# Mutating a minibinder against a head-tail connector protein

Target, a head-tail connector protein from Alphaproteobacteria: MAIATFHQLSDQLSLTTDVLAYDGNLLQDKLDAAQAYIERMLGFRIEEEFGGEDQDPIPPDLVEAVLQLAAWWYEQRETALTGTIVAEVPFGVQEIITAYREFTF

Starting minibinder, 93 residues: HEIEIPISESSIRAIRRRFVLRRGPRSAKELPPEFSPDSPEGRRRFRLLHAVGRSVRRGDVEVTYDERENAIVFRRKDGTIRRIREVRDGDDQ

Predicted starting complex, target first:
Amino acid sequence: MAIATFHQLSDQLSLTTDVLAYDGNLLQDKLDAAQAYIERMLGFRIEEEFGGEDQDPIPPDLVEAVLQLAAWWYEQRETALTGTIVAEVPFGVQEIITAYREFTF
Amino acid sequence: HEIEIPISESSIRAIRRRFVLRRGPRSAKELPPEFSPDSPEGRRRFRLLHAVGRSVRRGDVEVTYDERENAIVFRRKDGTIRRIREVRDGDDQ
């Protein structure tokens, strides 16, 4: 389940209602992919640790990281950069991932 | 290598209880205000305790308490040790 909504992603991308009706499945796919990538880099599933009963809310910086990455990949779909997805993670996204991995043994 | 967090003795006891009884905190509500994610320093401490808690729950890290030093001790399987302990202001270098 994505921790960010496609409405939030649409706002990030400044999309109109007409574009949402046409590209809605694509936006959801990008959100799902971005969250899966970030969780792989984090080493944990976000919704296992946050957002449940007696858990802290999902941290806003993790939501922002997912949104930024999804928006980045959506805009890059016109560019053939598939082989560089890991290498071209936006700087702000990498900073957030690093912050949540700071305490590792 | 030590993790030094300038917190009160009662705050260390609260954190100890969560790690011993619940295998690490799942919410900042269970923690002293020094760990509130509303400030940058609290957010760092919040992220640290969540990361340590995940390691403890996965079985990667064992938790004990050192009563002499009033410190919570985290030990990895390879013997690496980290500590959370009260830091006294001013006198020690």

The target site combines aromatic residues (F44, F50, Y100, F103, F105) and acidic ones (E49, D54, D56, D61, E102) with G43, P57, P59, P60 and A99. All structures and binding outcomes here are computer predictions, not measurements. Each trial mutates the working design, the best so far, and is compared with it.

## Trial 1: L48K/T80I

Q: The starting binder has no reliable placement, so its contacts are unknown. What does L48K/T80I, in helix 2 and strand 4, do?

A: The modelled interface deteriorates. Placement remains uncertain, so contacts offer no explanation, and neither mutation can be blamed alone.

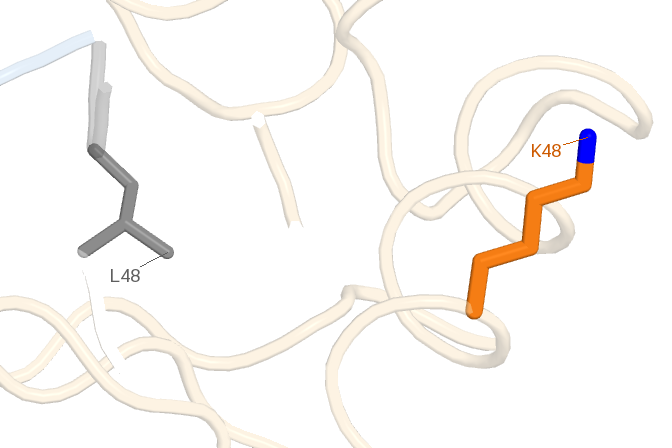
L48K with the old binder overlaid on the new pose, old side chain gray and new orange; target residues, blue in other close-ups, are too distant to draw. Here and below, any dashes link polar atoms that lie close in one sampled model; the discussion ignores those that don't recur across predictions.

## Trial 2: R76K

Q: Binder R76, in strand 3, likewise has no known contacts. What follows from R76K?

A: The modelled interface improves, and R76K enters the working design. The binder now docks credibly, with K76 against target F105. Lysine keeps the charge, and its smaller tip may fit better beside the ring.

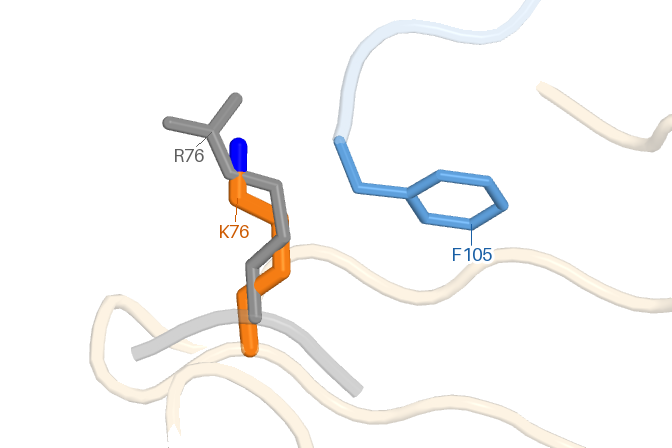
R76K beside target F105.

## Trial 3: R54W

Q: In helix 2, R54 touches target F44 and forms a salt bridge with target E49. How does R54W fare?

A: The modelled interface deteriorates sharply, leaving no dependable pose. Tryptophan cannot pair charges with glutamate, and its bulk may be hard to accommodate.

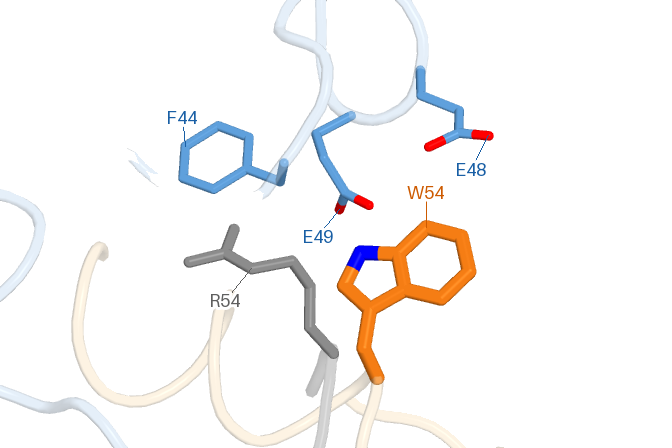
R54W overlaid on the earlier pose, with target F44, E48 and E49.

## Trial 4: L48Y

Q: Binder L48 rests against target F103 and F105. What happens with L48Y?

A: A large deterioration of the modelled interface follows, and docking becomes uncertain. The space by these rings probably suits leucine better than a larger side chain with a polar tip.

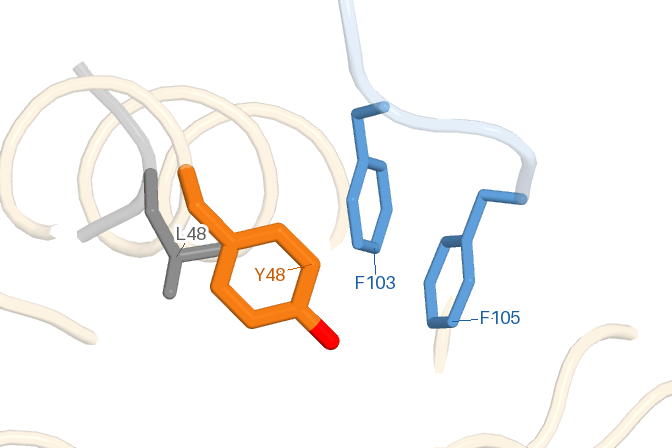
L48Y with target F103 and F105.

## Trial 5: R43E

Q: R43, in helix 2, makes no consistent target contact. Does R43E matter?

A: Yes, the modelled interface deteriorates and placement becomes unreliable. No direct contact explains this, though the acidic site may repel the added negative charge.

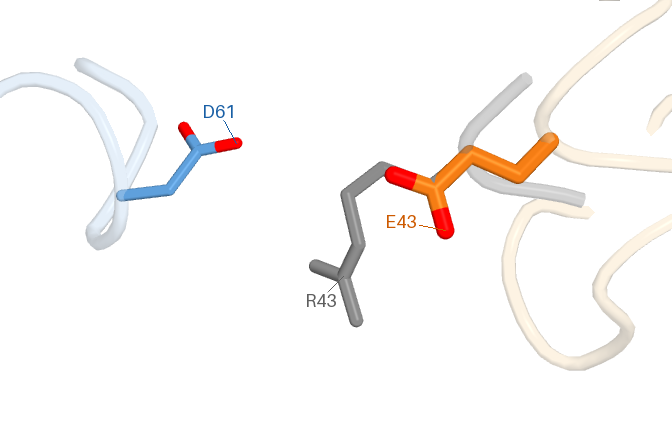
R43E near target D61.

## Trial 6: H50R

Q: H50, in helix 2, meets target F50 and hydrogen-bonds to target D56. What is the effect of H50R?

A: The modelled interface deteriorates greatly, with no clear docking position. Despite the nearby acids, long, flexible arginine apparently cannot replace histidine's compact ring.

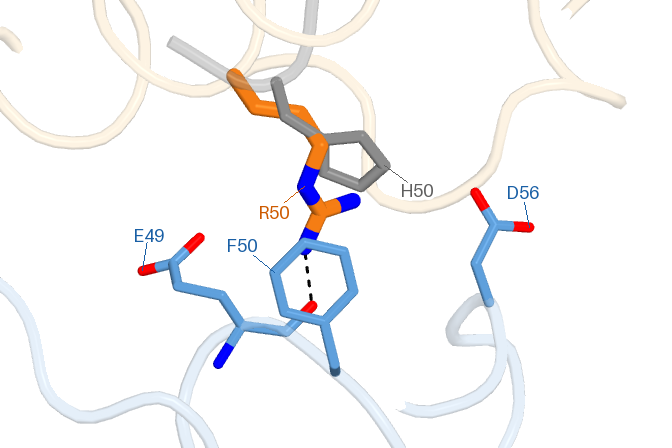
H50R with target E49, F50 and D56.

## Trial 7: R54N

Q: R54N puts a short amide where arginine meets target F44 and E49. What results?

A: The modelled interface deteriorates severely, and the pose is uncertain. Neutral asparagine cannot make the salt bridge and probably lacks the reach to preserve the packing.

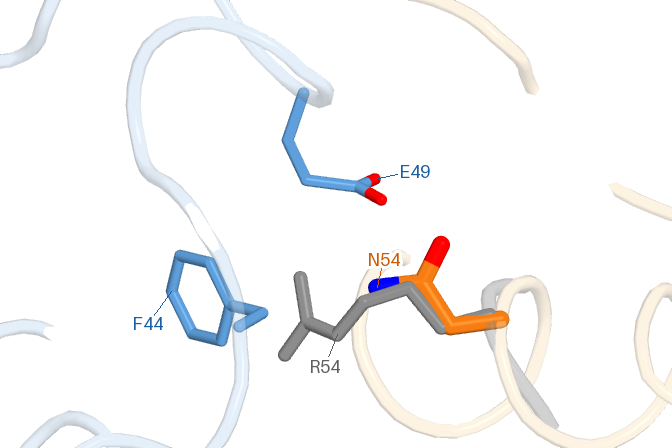
R54N overlaid on the earlier pose, with target F44 and E49.

## Trial 8: S55Q

Q: S55, in helix 2, only grazes target F105. What does S55Q do?

A: It makes the modelled interface deteriorate sharply, with no trustworthy placement. Glutamine may be too long for the gap beside the ring.

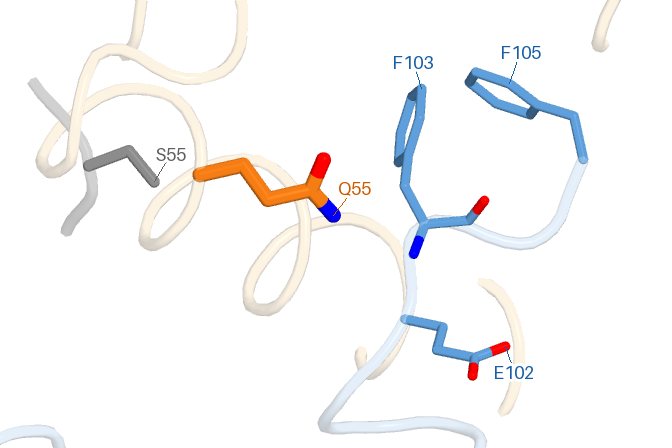
S55Q with target E102, F103 and F105.

## Trial 9: S55D

Q: How does S55D, replacing the same serine at the edge of target F105, compare?

A: The modelled interface deteriorates greatly, and docking is unresolved. Burying a carboxylate against phenylalanine, in an already acidic site, is probably costly.

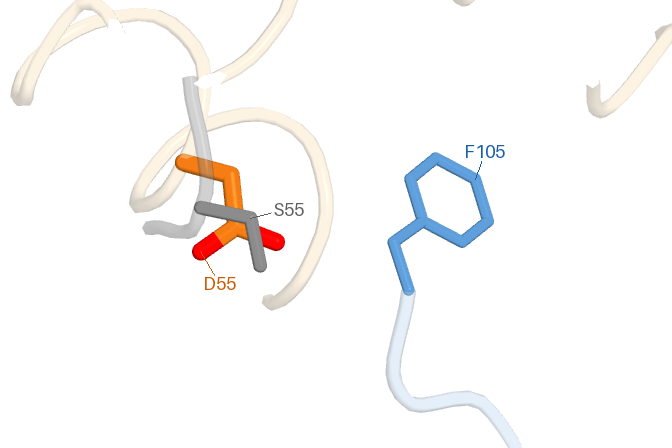
S55D beside target F105.

## Trial 10: R54F

Q: R54F swaps the arginine contacting target F44 and E49 for a nonpolar ring. What happens?

A: A steep deterioration of the modelled interface leaves the pose in doubt. Any aromatic packing seemingly fails to replace arginine's flexibility and charge.

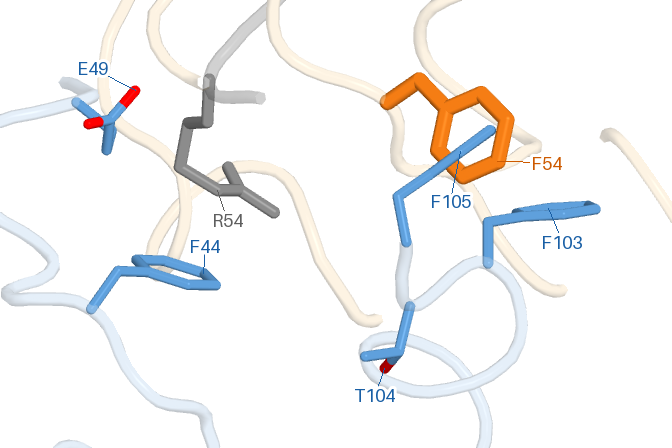
R54F overlaid on the earlier pose, with target F44, E49, F103, T104 and F105.

## Trial 11: R47M

Q: R47, in helix 2, lies against target A99 and Y100 and hydrogen-bonds to the A99 backbone. What comes of R47M?

A: The modelled interface deteriorates, and the binder cannot be placed reliably. Methionine is also long but cannot donate that hydrogen bond, a likely cause.

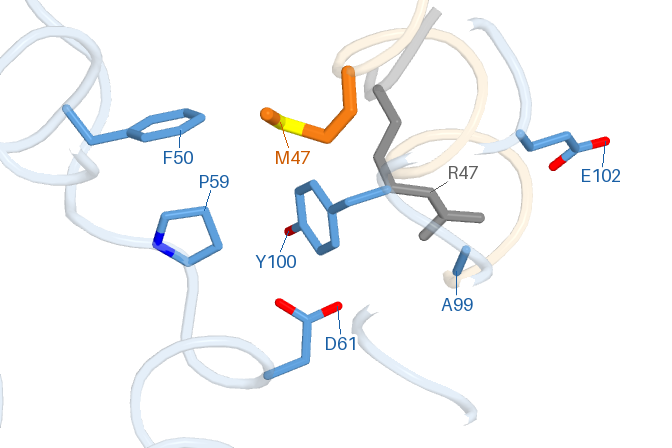
R47M overlaid on the earlier pose, with target residues including A99, Y100 and E102.

## Trial 12: S55A

Q: S55A removes the hydroxyl from the serine that brushes target F105. What is the outcome?

A: The modelled interface improves greatly, and S55A joins R76K in the working design. A55 sits against target F105; given the glutamine and aspartate results, this spot seems to need something small and nonpolar.

Elsewhere, binder R18 and R47 gain salt bridges to target D56 and E102, respectively, and binder P37 meets target P60. Binder S27, A28 and R82 lose their respective contacts with target Q55, D56 and F105.

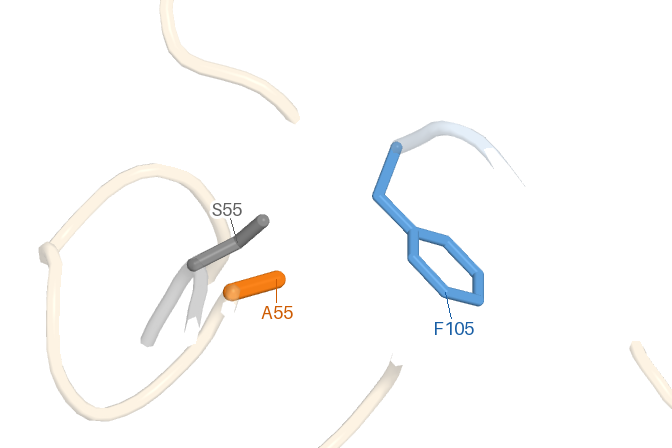
S55A beside target F105.

## Trial 13: F74I/I84L

Q: F74 in strand 3 and I84 in strand 4 both touch target F105. How does F74I/I84L fare?

A: The pair brings a large improvement in the modelled interface, and both are carried forward. I74 still touches target F105, L84 has no lasting contact, and binder R82 returns to that ring. Packing around it may be less crowded, but neither mutation can be credited alone.

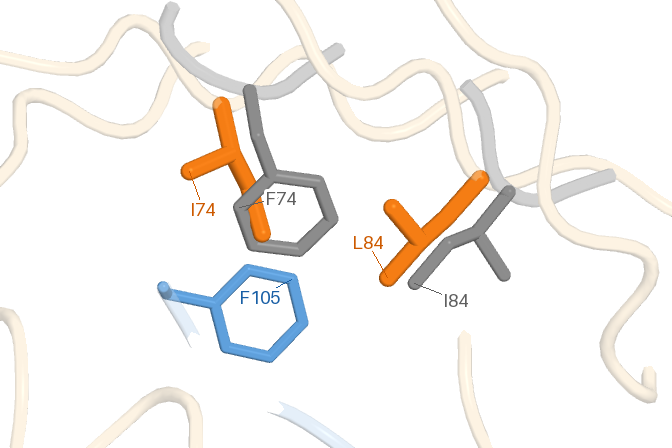
F74I/I84L with target F105.

## Trial 14: K76F

Q: Binder K76 lies along target F105. What does K76F change?

A: The modelled interface deteriorates sharply. F76 still touches the ring, but binder P37 and R44 lose packing with target P60 and E102, and binder R58 loses its hydrogen bond to the target G43 backbone. The rigid side chain may shift the whole binder.

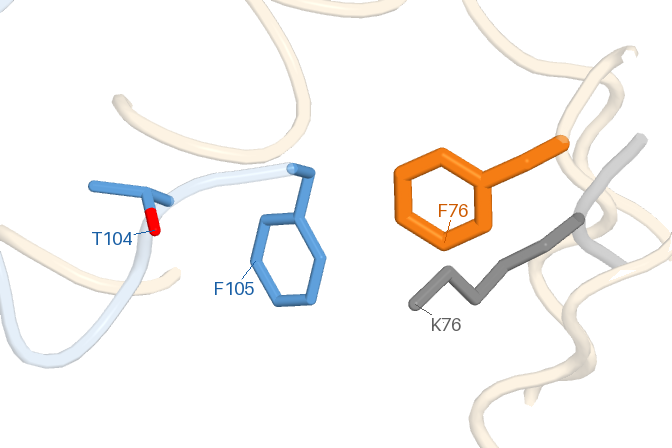
K76F with target T104 and F105.

## Trial 15: H50I

Q: Binder H50 now contacts target F50 and D56, hydrogen-bonding to the latter. What follows from H50I?

A: A severe deterioration of the modelled interface results. I50 only skims target E49 and F50. Binder R18, P37 and F46 lose contacts with target D56, P60 and P59, although binder I3 reaches target F103 and F105, and binder A28 gains a backbone hydrogen bond with target D56. As H50R also suggests, histidine's shape and hydrogen bonding probably matter together.

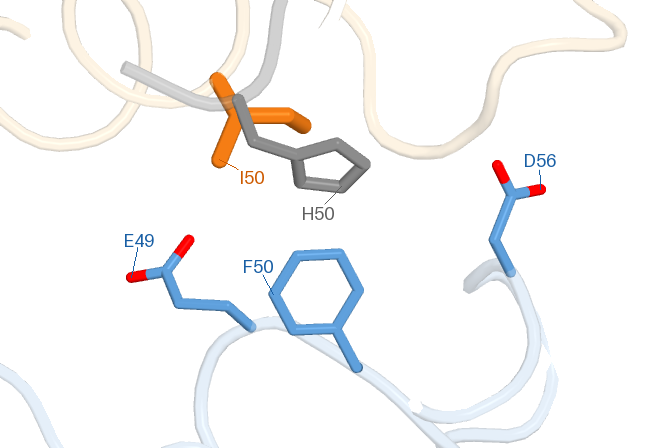
H50I with target E49, F50 and D56.

## Trial 16: R44M

Q: R44, in helix 2, touches target F103 and forms a salt bridge with target E102. What does R44M do?

A: The modelled interface deteriorates greatly. M44 keeps only the F103 contact. Binder S27 and A28 gain hydrogen bonds to target D56, while binder R18 and P37 lose their contacts. Losing the charge pair with E102 is a plausible cause.

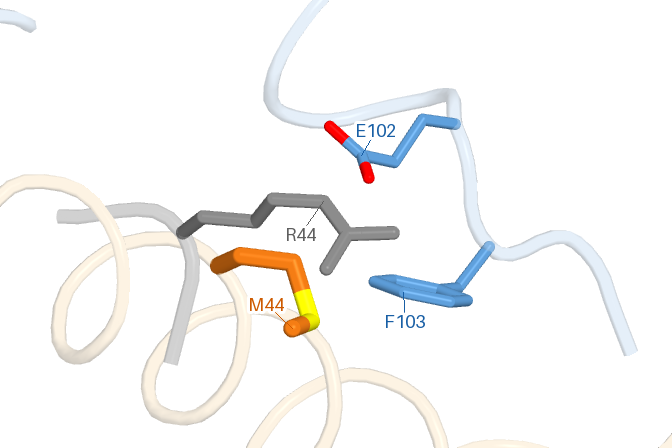
R44M with target E102 and F103.

## Trial 17: R54I

Q: Binder R54 still touches target F44 and pairs with target E49. How does R54I compare?

A: The modelled interface deteriorates. I54 touches both residues but makes no salt bridge, suggesting that charge matters beyond packing.

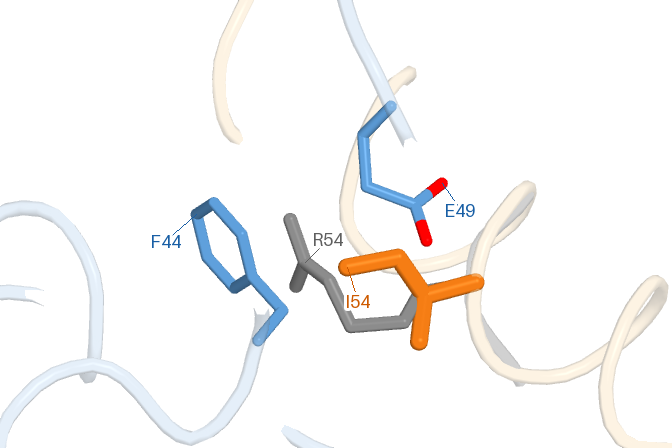
R54I with target F44 and E49.

## Trial 18: A28Y/K76M

Q: Binder loop residue A28 has no persistent contact, while K76 meets target F105. What happens with A28Y/K76M?

A: Together they make the modelled interface deteriorate. Y28 touches target D56, M76 retains target F105, and binder R82 hydrogen-bonds to the target T104 backbone. However, binder R18, P37 and R58 lose their links to target D56, P60 and G43. These losses may outweigh the gains, though each mutation's share is unknown.

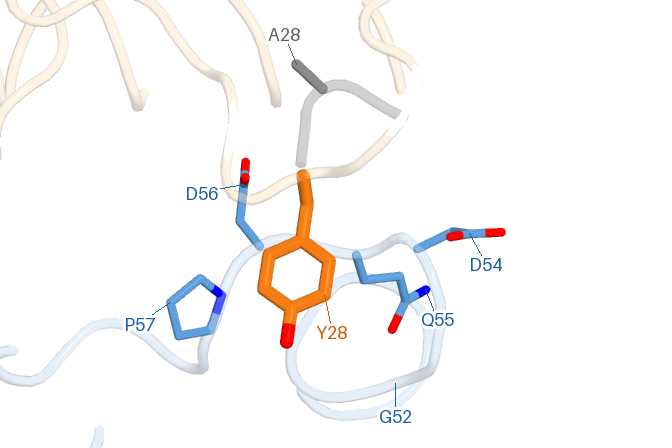
A28Y with target G52, D54, Q55, D56 and P57.

## The final design

The best design carries S55A/F74I/R76K/I84L. Its modelled interface is greatly improved over the start, and its pose is predicted with confidence.

Final sequence: HEIEIPISESSIRAIRRRFVLRRGPRSAKELPPEFSPDSPEGRRRFRLLHAVGRAVRRGDVEVTYDERENAIVIRKKDGTIRRLREVRDGDDQ

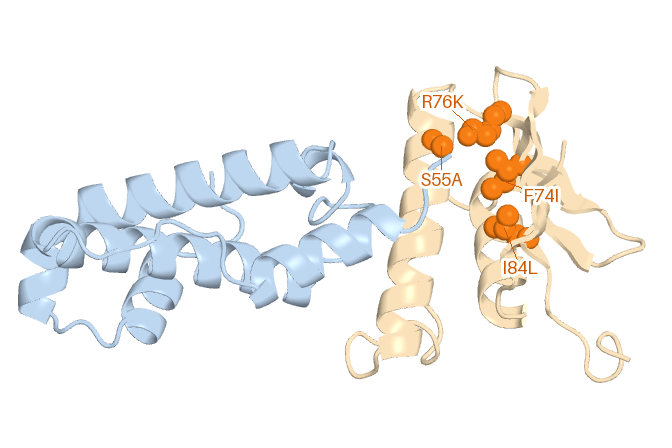
The final complex, target pale blue and binder pale orange, with side chains that differ from the start as orange spheres.

## What this target wants from a binder

The predictions favor a largely aliphatic pocket around target F105, built from binder I5, L48, A51, V52, A55, V61 and I74 and flanked by K76 and R82. They prefer leucine at 48, alanine at 55, lysine at 76, and I74 together with L84.

Around that pocket, they favor specific polar partners on helix 2: R44 for target E102, R54 and R57 for target E49, R47 for the target A99 backbone, and H50 for target D56, which binder R18 also reaches from helix 1.

They disfavor longer polar or acidic side chains at binder position 55, aromatic replacements at 48, 54 or 76, charge reversal at 43, and giving up H50 or the arginines at 44, 47 and 54.